The target was a cupin type-2 domain-containing protein.

Target sequence: MVRPGDAFAGKQGLDYFEGIATETVGSTGICMHLVTMPPGARAKAHLHETHETAIYVLSGEAHTWFGERLEEHVITRAGDMLYIPPGVPHLPANLSDAPCTAVIARTDPKGNESVLLLPELDGLVPS

Starting nanobody (VHH), with both chains numbered sequentially: QVQLQESGGGLVQAGGSLRLSCAASGQTSSIFAMGWFRQAPGKEREFVALIQWSGGRTYYADSVQGRFTISRDNAETTVYLQMNSLKPEDTAVYYCAAIRDVLFGIPLDDYYWGQGTQVTVSS

This is the structural model for those sequences.
């Protein structure tokens, strides 16, 4: 069992809580974390080459552009679930004035081993 | 804070080679990736190359693929850009860039930038 407050306080970015991962519980197939995107936070365009992502929004809202040229767009709010297949380019952002908190699970037990950055796509979404 | 210091720029003849270096200092434990952008006069800054710290995965702009190689020093937080078969079109200020830790697979759009180093390729 992992509880918020057991995580390392450190130089971690927006959310310093480590949930389920190889490093915390010795998982071999999955991770699951609580993440908070502050108001105005924007990710770089990326994909996960070999791993699936499932997201459950706890509070706030997030925008996600996706597709080969980020041509598709969804807004997720509290209670919504989002599935991101491996290999699908996407760019999540919190365009609101409030934090967006979500549970993120991925079939990557370390959480970021298969991230492929797509810097040529970053400019396709208005900032 | 992360501080980035470029070196290795200069003047080179077309067809020649240069090697750029970028050393990171400060709070380097959170760096996810480092790399290079460039800006020619009157143009927007454009992506050149990037290397992820974990796993060593590399990315290149189409215009430099096969001519430029990005690498890193395992013992220090330093990246290198080996630029071969240089063309006059490669003339630009080259900026080192660093991307912070992606925090659970989310690479935030938050760059640290160096001051830039001039590369001039004469014909």
């Amino acid at each position: 069992m992992v509880r918020p407050g057991d995580a390392f306080a450190g130089k971690q970015g927006l959310d310093y809580f480590e949930g389920i991962a190889t490093e915390t519980v010795g998982s071999t197939g999955i991770c699951m974390h609580l993440v908070t995107m502050p108001p105005g936070a924007r990710a770089k365009a990326h994909l996960h080459e070999t791993h699936e992502t499932a997201i459950y929004v706890l509070s706030g809202e997030a925008h996600t552009w996706f597709g080969e040229r980020l041509e598709e767009h969804v807004i997720t709010r509290a209670g919504d679930m989002l599935y991101i297949p491996p290999g699908v380019p996407h760019l999540p952002a919190n365009l609101s004035d409030a934090p967006c908190t979500a549970v993120i699970a991925r079939t990557d037990p370390k959480g970021n081993e298969s991230v492929l950055l797509l810097p040529e796509l970053d400019g396709l979404v208005p900032s | 804070q992360v501080q980035l210091q470029e070196s290795g720029g200069g003047l080179v003849q077309a067809g020649g080679s240069l090697r750029l270096s970028c050393a990171a200092s400060g709070q380097t434990s959170s760096i996810f990736a480092m790399g290079w952008f460039r800006q020619a006069p009157g143009k927007e800054r454009e992506f050149v190359a990037l290397i992820q710290w974990s796993g060593g995965r590399t990315y290149y702009a189409d215009s430099v693929q096969g001519r430029f190689t990005i690498s890193r020093d395992n013992a220090e937080t330093t990246v290198y850009l080996q630029m071969n078969s240089l063309k006059p079109e490669d003339t630009a200020v080259y900026y080192c860039a660093a991307i912070r830790d992606v925090l659970f697979g989310i690479p935030l759009d938050d760059y640290y930038w160096g001051q830039g180093t001039q590369v001039t390729v004469s014909s």

All structures and binding effects were computed predictions, not measurements.

The first mutant carried I106L in CDR3, where Ile106 had packed against target Val35 and Ile104. Of the two, the starting design and the mutant, neither was predicted to be the better binder, so the starting design remained the running best. Leu106 lay against target Ala43 instead, apparently exchanging one hydrophobic contact surface for another of similar value.

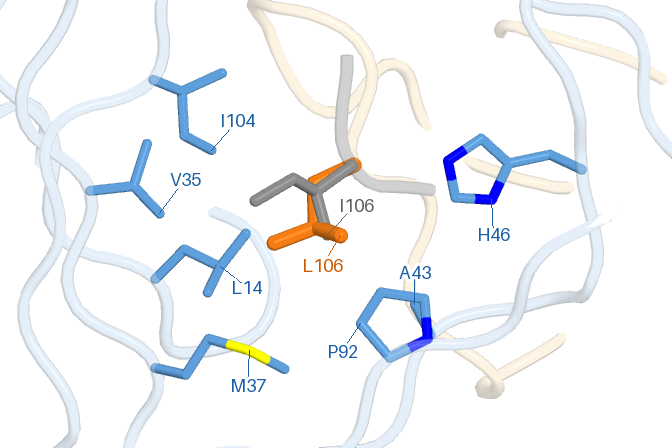
I106L, with the old side chain in gray, the new one in orange and target residues, including Val35, Ala43 and Ile104, in blue. Here and below, any dashes link polar atoms that lie close in one sampled model; the text goes by what most predictions agree on, which may be fewer bonds.

The next mutant combined L103I and F104G in CDR3. Leu103 had touched target Leu14, while Phe104 had rested against target Phe17, Glu18, His33 and Val35 and hydrogen-bonded through its backbone to Arg106. Predicted affinity was similar to that of the running best, which was retained. Ile103 met target Tyr16, and Gly104 kept only the backbone bond. The contacts did not explain why losing the ring cost so little.

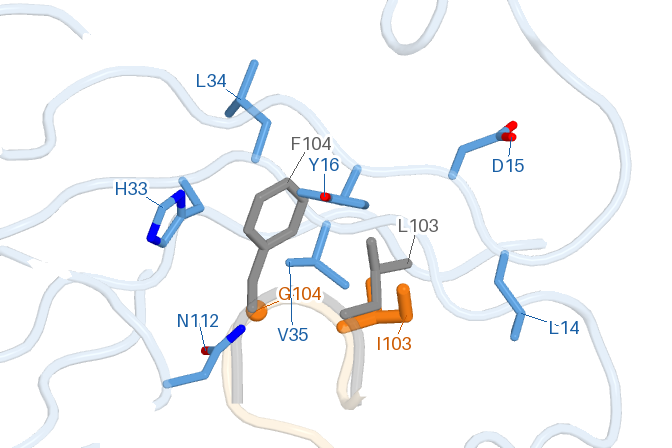
L103I and F104G near target Leu14, Tyr16, His33 and Val35.

L103I was then paired with L108F, replacing two CDR3 leucines that had both contacted target Leu14. Relative to the running best, the pair strengthened the predicted interaction and was carried forward. Ile103 touched target Lys11 and Tyr16, while Phe108 kept the Leu14 contact and also reached target Met37, Ala41, Arg42 and Ala43. The larger ring plausibly filled this mostly nonpolar patch better, although neither mutation was tested alone and other contacts shifted, with binder Tyr59 releasing target Leu117.

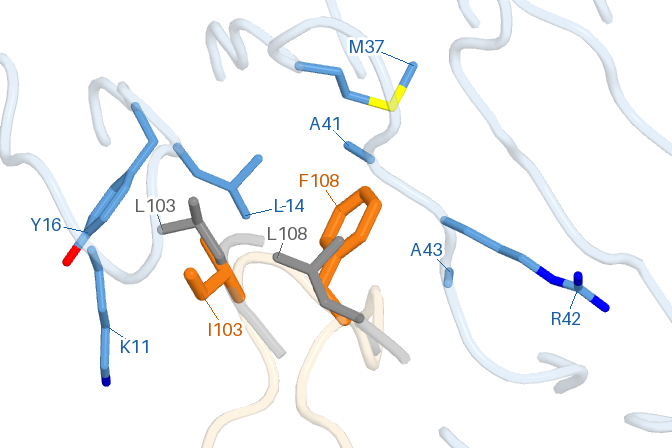
L103I and L108F with target Lys11, Leu14, Tyr16, Met37 and Ala43.

D101E and G105H were introduced together in CDR3. Asp101 had formed a salt bridge with target Lys11, and the Gly105 backbone had hydrogen-bonded to target His46 and Gly111. The combination was predicted to be unfavorable for binding and was dropped. Glu101 only grazed target Asn112, while His105 made new hydrogen bonds to target Arg106, Lys110 and Asn112. These evidently did not make up for the lost salt bridge, the lost glycine backbone bonds, or both.

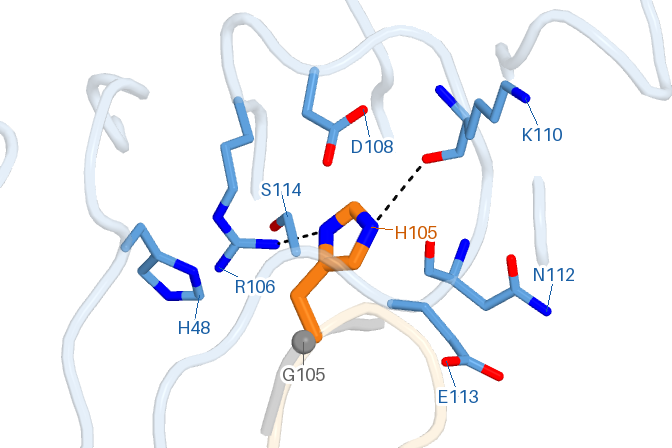
G105H among target Arg106, Asp108, Lys110 and Asn112.

Another CDR3 mutant carried I99Y and F104M. Ile99 had touched target Lys44, and Phe104 had lain against target Tyr16, Phe17, Glu18, His33 and Val35. Of the two designs, the mutant was the better predicted binder, and it became the running best. Tyr99 spanned target Lys44 and Leu117, while Met104 retained the contacts with target Tyr16, Glu18 and His33 and the backbone bond to Arg106. The longer reach of tyrosine or the flexibility of methionine may have helped.

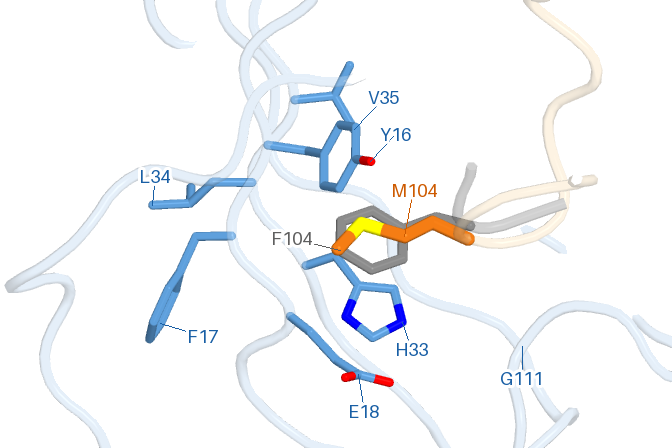
F104M beside target Tyr16, Glu18, His33 and Val35.

P107Y and Y112D followed, also in CDR3. Pro107 had nestled against target Lys44, His46 and Leu117, with a main-chain hydrogen bond to Lys44, whereas Tyr112 had made no lasting contact. Predicted affinity was far lower than that of the running best, and the pair was discarded. The mutant could not be placed reliably on the target, leaving its contacts unknown. Loss of the proline, whose ring restricts the backbone, was the likelier cause, though this pair could not establish that.

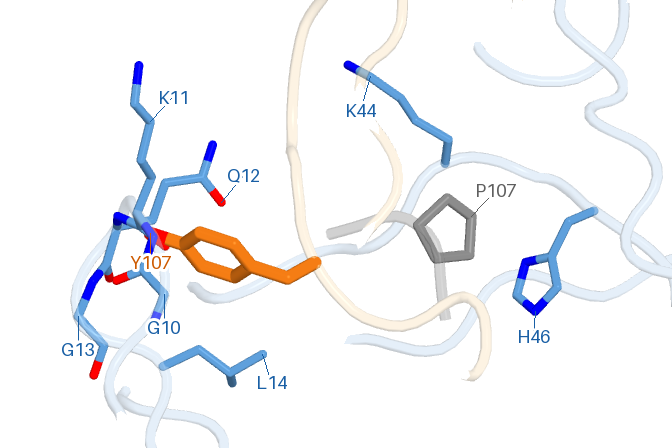
P107Y, with the mutant superimposed on the earlier design's pose, near target Leu14, Lys44 and His46.

In the CDR3 mutant combining I103P and M104F, the replaced Ile103 had contacted target Tyr16, and Met104 had contacted target Tyr16, Glu18 and His33. Relative to the running best, the modelled interaction was neither stronger nor weaker, and the pair was not kept. Pro103 merely brushed target Lys11, Gln12 and Asn112. Phe104 reproduced the methionine's packing and its backbone bond to target Arg106, suggesting that either side chain could serve there.

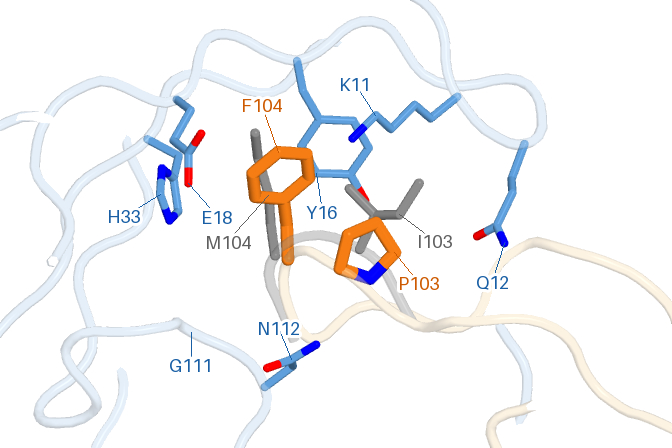
I103P and M104F with target Lys11, Tyr16, Glu18 and His33.

P107R alone replaced the CDR3 proline that had sat against target Lys44, His46 and Leu117. The mutation was predicted to be highly unfavorable and was rejected. No dependable binding geometry emerged for Arg107. A long, flexible, positive side chain probably suited neither the loop shape set by proline nor a site bordered by target Lys44.

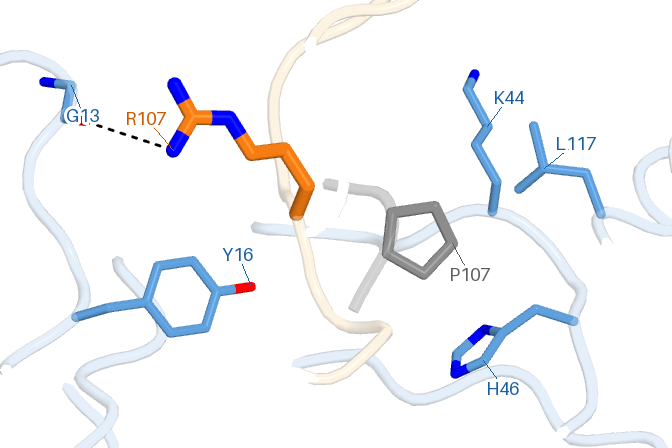
P107R near target Lys44, His46 and Leu117.

R57Y in CDR2 was combined with D109W in CDR3. Arg57 had formed a salt bridge with target Glu49 and leaned on Leu116, while Asp109 had made only marginal contact with target Gln12 and Lys44. Neither the mutant nor the running best was predicted to bind better, so the latter stayed. Tyr57 still touched target Leu116, and Trp109 packed against target Lys11 and Gln12. The added packing may have offset the lost salt bridge, or both changes may have mattered little.

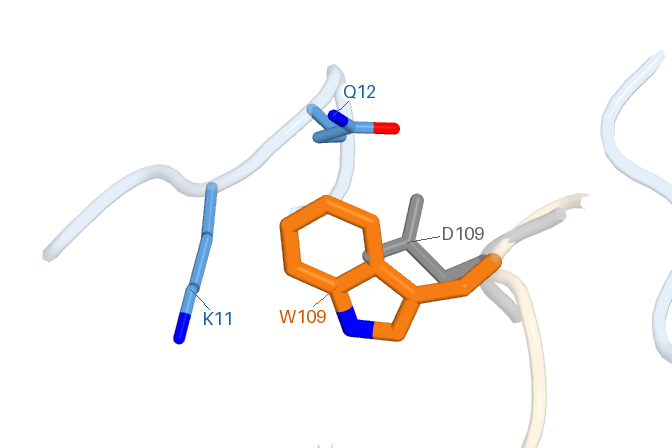
D109W beside target Lys11 and Gln12.

Y99V was next paired with M104F in CDR3. Tyr99 had contacted target Lys44 and Leu117, and Met104 had touched target Tyr16, Glu18 and His33. Computed affinity was lower than that of the running best, and the mutant was set aside. Val99 reached only target Lys44, although Phe104 added contacts with target Phe17 and Val35. Because M104F had been tolerated alongside I103P, the shorter side chain at position 99 was the more probable, but unproven, cause.

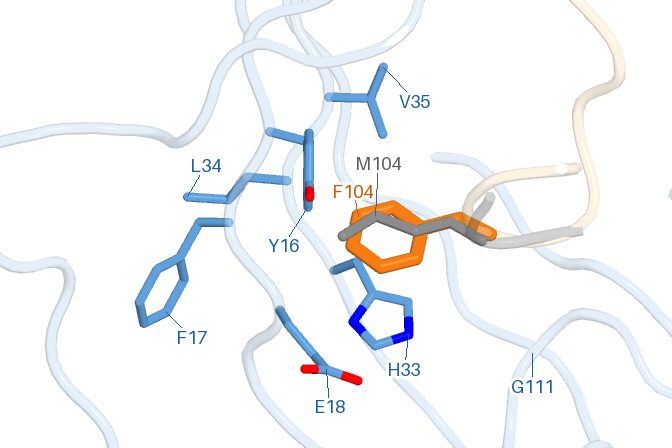
M104F with target Tyr16, Phe17, Glu18, His33 and Val35.

Y59R altered a CDR2 tyrosine that by then lay against target Leu118 and Pro119. Relative to the running best, it made the predicted interaction stronger and was adopted. Arg59 kept the Leu118 contact and formed a salt bridge with Glu120 in a target helix. Arginine likely suited this spot because its aliphatic stem could pack while its charged tip paired with the carboxylate.

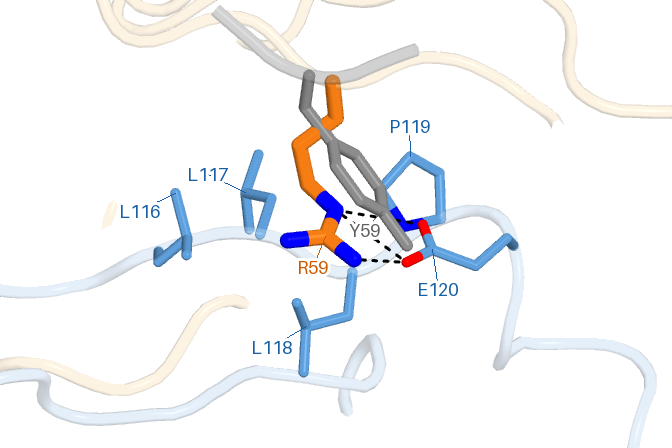
Y59R alongside target Leu118, Pro119 and Glu120.

F32V in CDR1 was tested with P107R in CDR3. Phe32 had covered target Val115 and Leu117, and Pro107 had engaged target Lys44, His46 and Leu117. The predicted effect on binding was strongly unfavorable, and neither mutation was kept. Val32 had no persistent partner, and Arg107 only skimmed target Leu14, Arg42 and Ala43, without the backbone bond to Lys44. Given its earlier effect alone, P107R could have accounted for the loss, leaving the role of F32V unresolved.

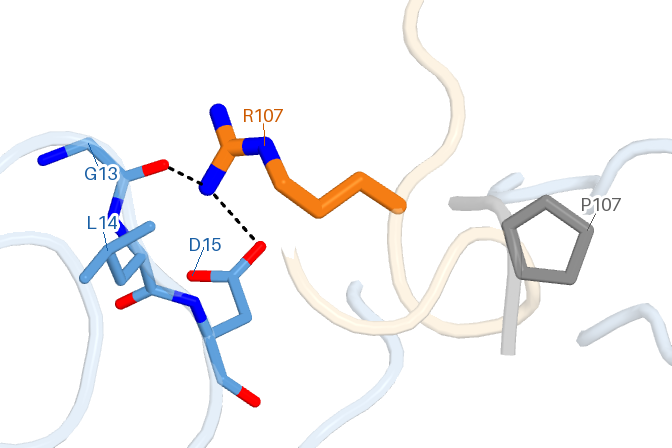
P107R, with the old binder superimposed on the new pose, near target Gly13, Leu14 and Asp15.

R59F replaced the CDR2 arginine that had touched target Leu118 and paired with Glu120. Of the two designs, the running best was the better predicted binder and was retained. Phe59 packed against target Leu116 instead. An uncharged ring could not form the salt bridge, which supported charge pairing as the advantage of arginine.

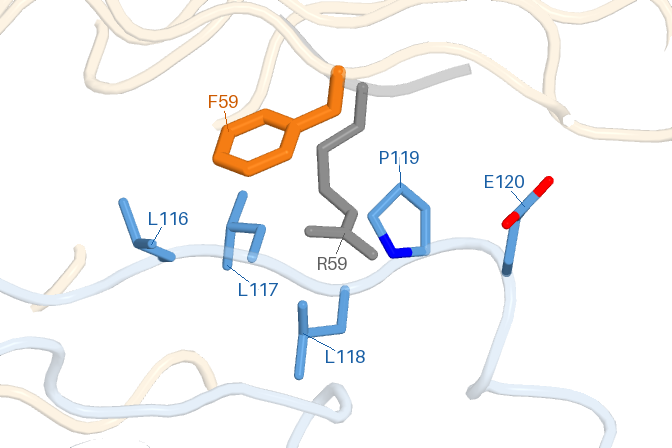
R59F alongside target Leu116, Leu118 and Glu120.

F32P in CDR1 was combined with G105H in CDR3. Phe32 had rested on target Val115 and Leu117, and the Gly105 backbone had bonded to target His48 and Gly111. Predicted affinity fell below that of the running best, and the pair was dropped. Pro32 made no stable contact, His105 hydrogen-bonded to target Arg106, Lys110 and Gly111, and binder Met104 lost its backbone bond to target Arg106. Both mutants containing G105H had thus fared worse, consistent with a side chain disturbing the loop there, but each also carried another mutation that removed a contact.

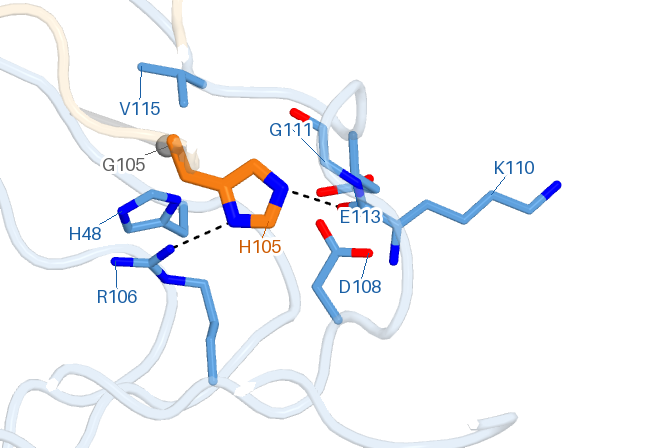
G105H among target His48, Arg106, Asp108, Gly111 and Glu113.

I103Q changed the CDR3 isoleucine lying against target Lys11 and Tyr16. Relative to the running best, it left the predicted interaction about as strong and was not adopted. Gln103 contacted target Phe8 and Tyr16. Binder Asp101 lost its salt bridge to target Lys11, while binder Phe108 gained a backbone bond to target Gln12, so gains and losses along the loop may have balanced.

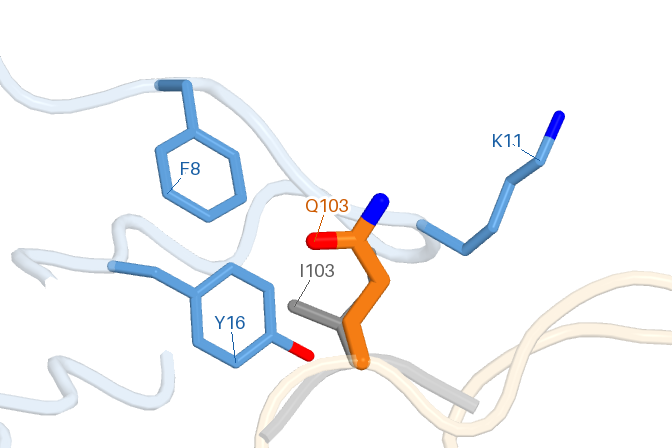
I103Q with target Phe8, Lys11 and Tyr16.

R59W exchanged the CDR2 arginine that had contacted target Leu118 and Glu120. It was computed to be unfavorable for binding and was not retained. Trp59 lay on target Leu116 and hydrogen-bonded to the backbone of Leu117. As with tyrosine and phenylalanine, the contacts of an aromatic residue seemed to be worth less here than the salt bridge.

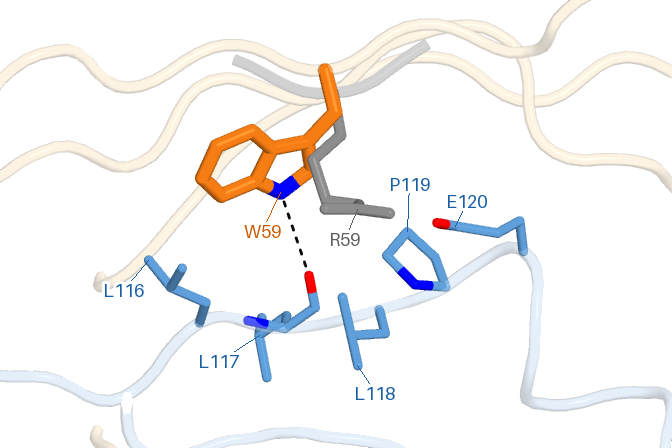
R59W alongside target Leu116, Leu117 and Glu120.

I103F placed an aromatic ring where Ile103 of CDR3 had touched target Lys11 and Tyr16. Between the mutant and the running best, neither was expected to bind better, and the running best stood. Phe103 contacted only target Tyr16, which appeared to accept aliphatic, polar and aromatic neighbors alike.

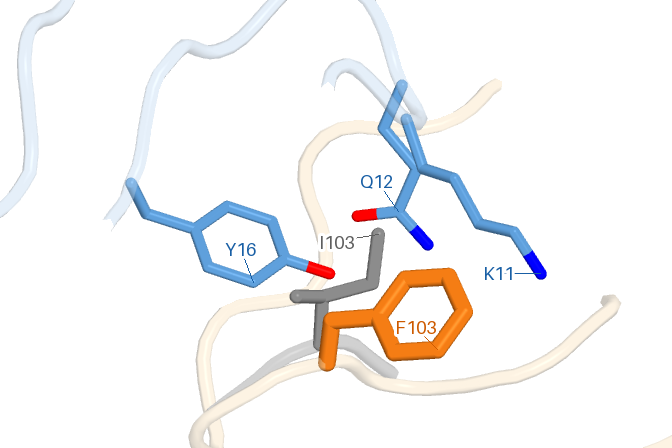
I103F with target Lys11, Gln12 and Tyr16.

The best design overall carried Y59R, I99Y, L103I, F104M and L108F. It was predicted to bind far better than the starting design, and its interface was modelled with confidence.

Final sequence: QVQLQESGGGLVQAGGSLRLSCAASGQTSSIFAMGWFRQAPGKEREFVALIQWSGGRTRYADSVQGRFTISRDNAETTVYLQMNSLKPEDTAVYYCAAYRDVIMGIPFDDYYWGQGTQVTVSS

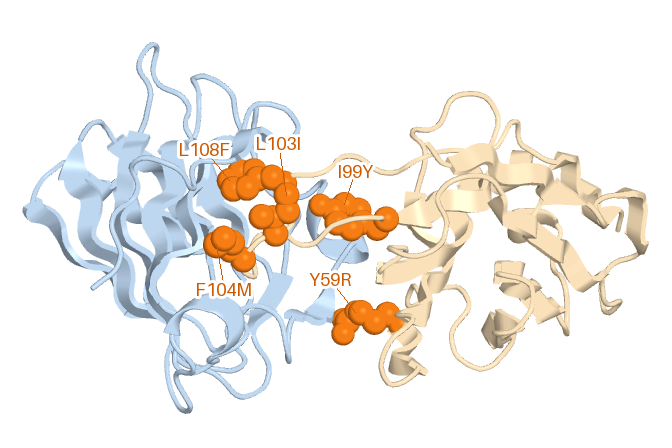
The whole final complex, with the target in pale blue, the binder in pale orange and the side chains that differ from the start as orange spheres.

Taken together, the predictions favored an interface carried mainly by CDR3. The clearest preferences were for proline at binder position 107, fitted against target Lys44, His46 and Leu117, and for arginine at CDR2 position 59, within reach of target Glu120. They also favored designs with aromatic residues at position 108, over the target patch around Leu14 and Met37, and at position 99, spanning target Lys44 and Leu117, although this evidence came from paired mutations. With the same caveat, they supported keeping binder Gly105 for its backbone bonds, Phe32 against target Val115 and Leu117, and Asp101 opposite target Lys11.

Binder position 103 accepted varied side chains, and position 104 appeared tolerant too, with glycine, methionine and phenylalanine all able to bond through the backbone to target Arg106. The predicted changes to avoid were bulky replacements for Pro107, aromatic residues in place of Arg59 and, less certainly, histidine at position 105 or smaller side chains at positions 32 and 99.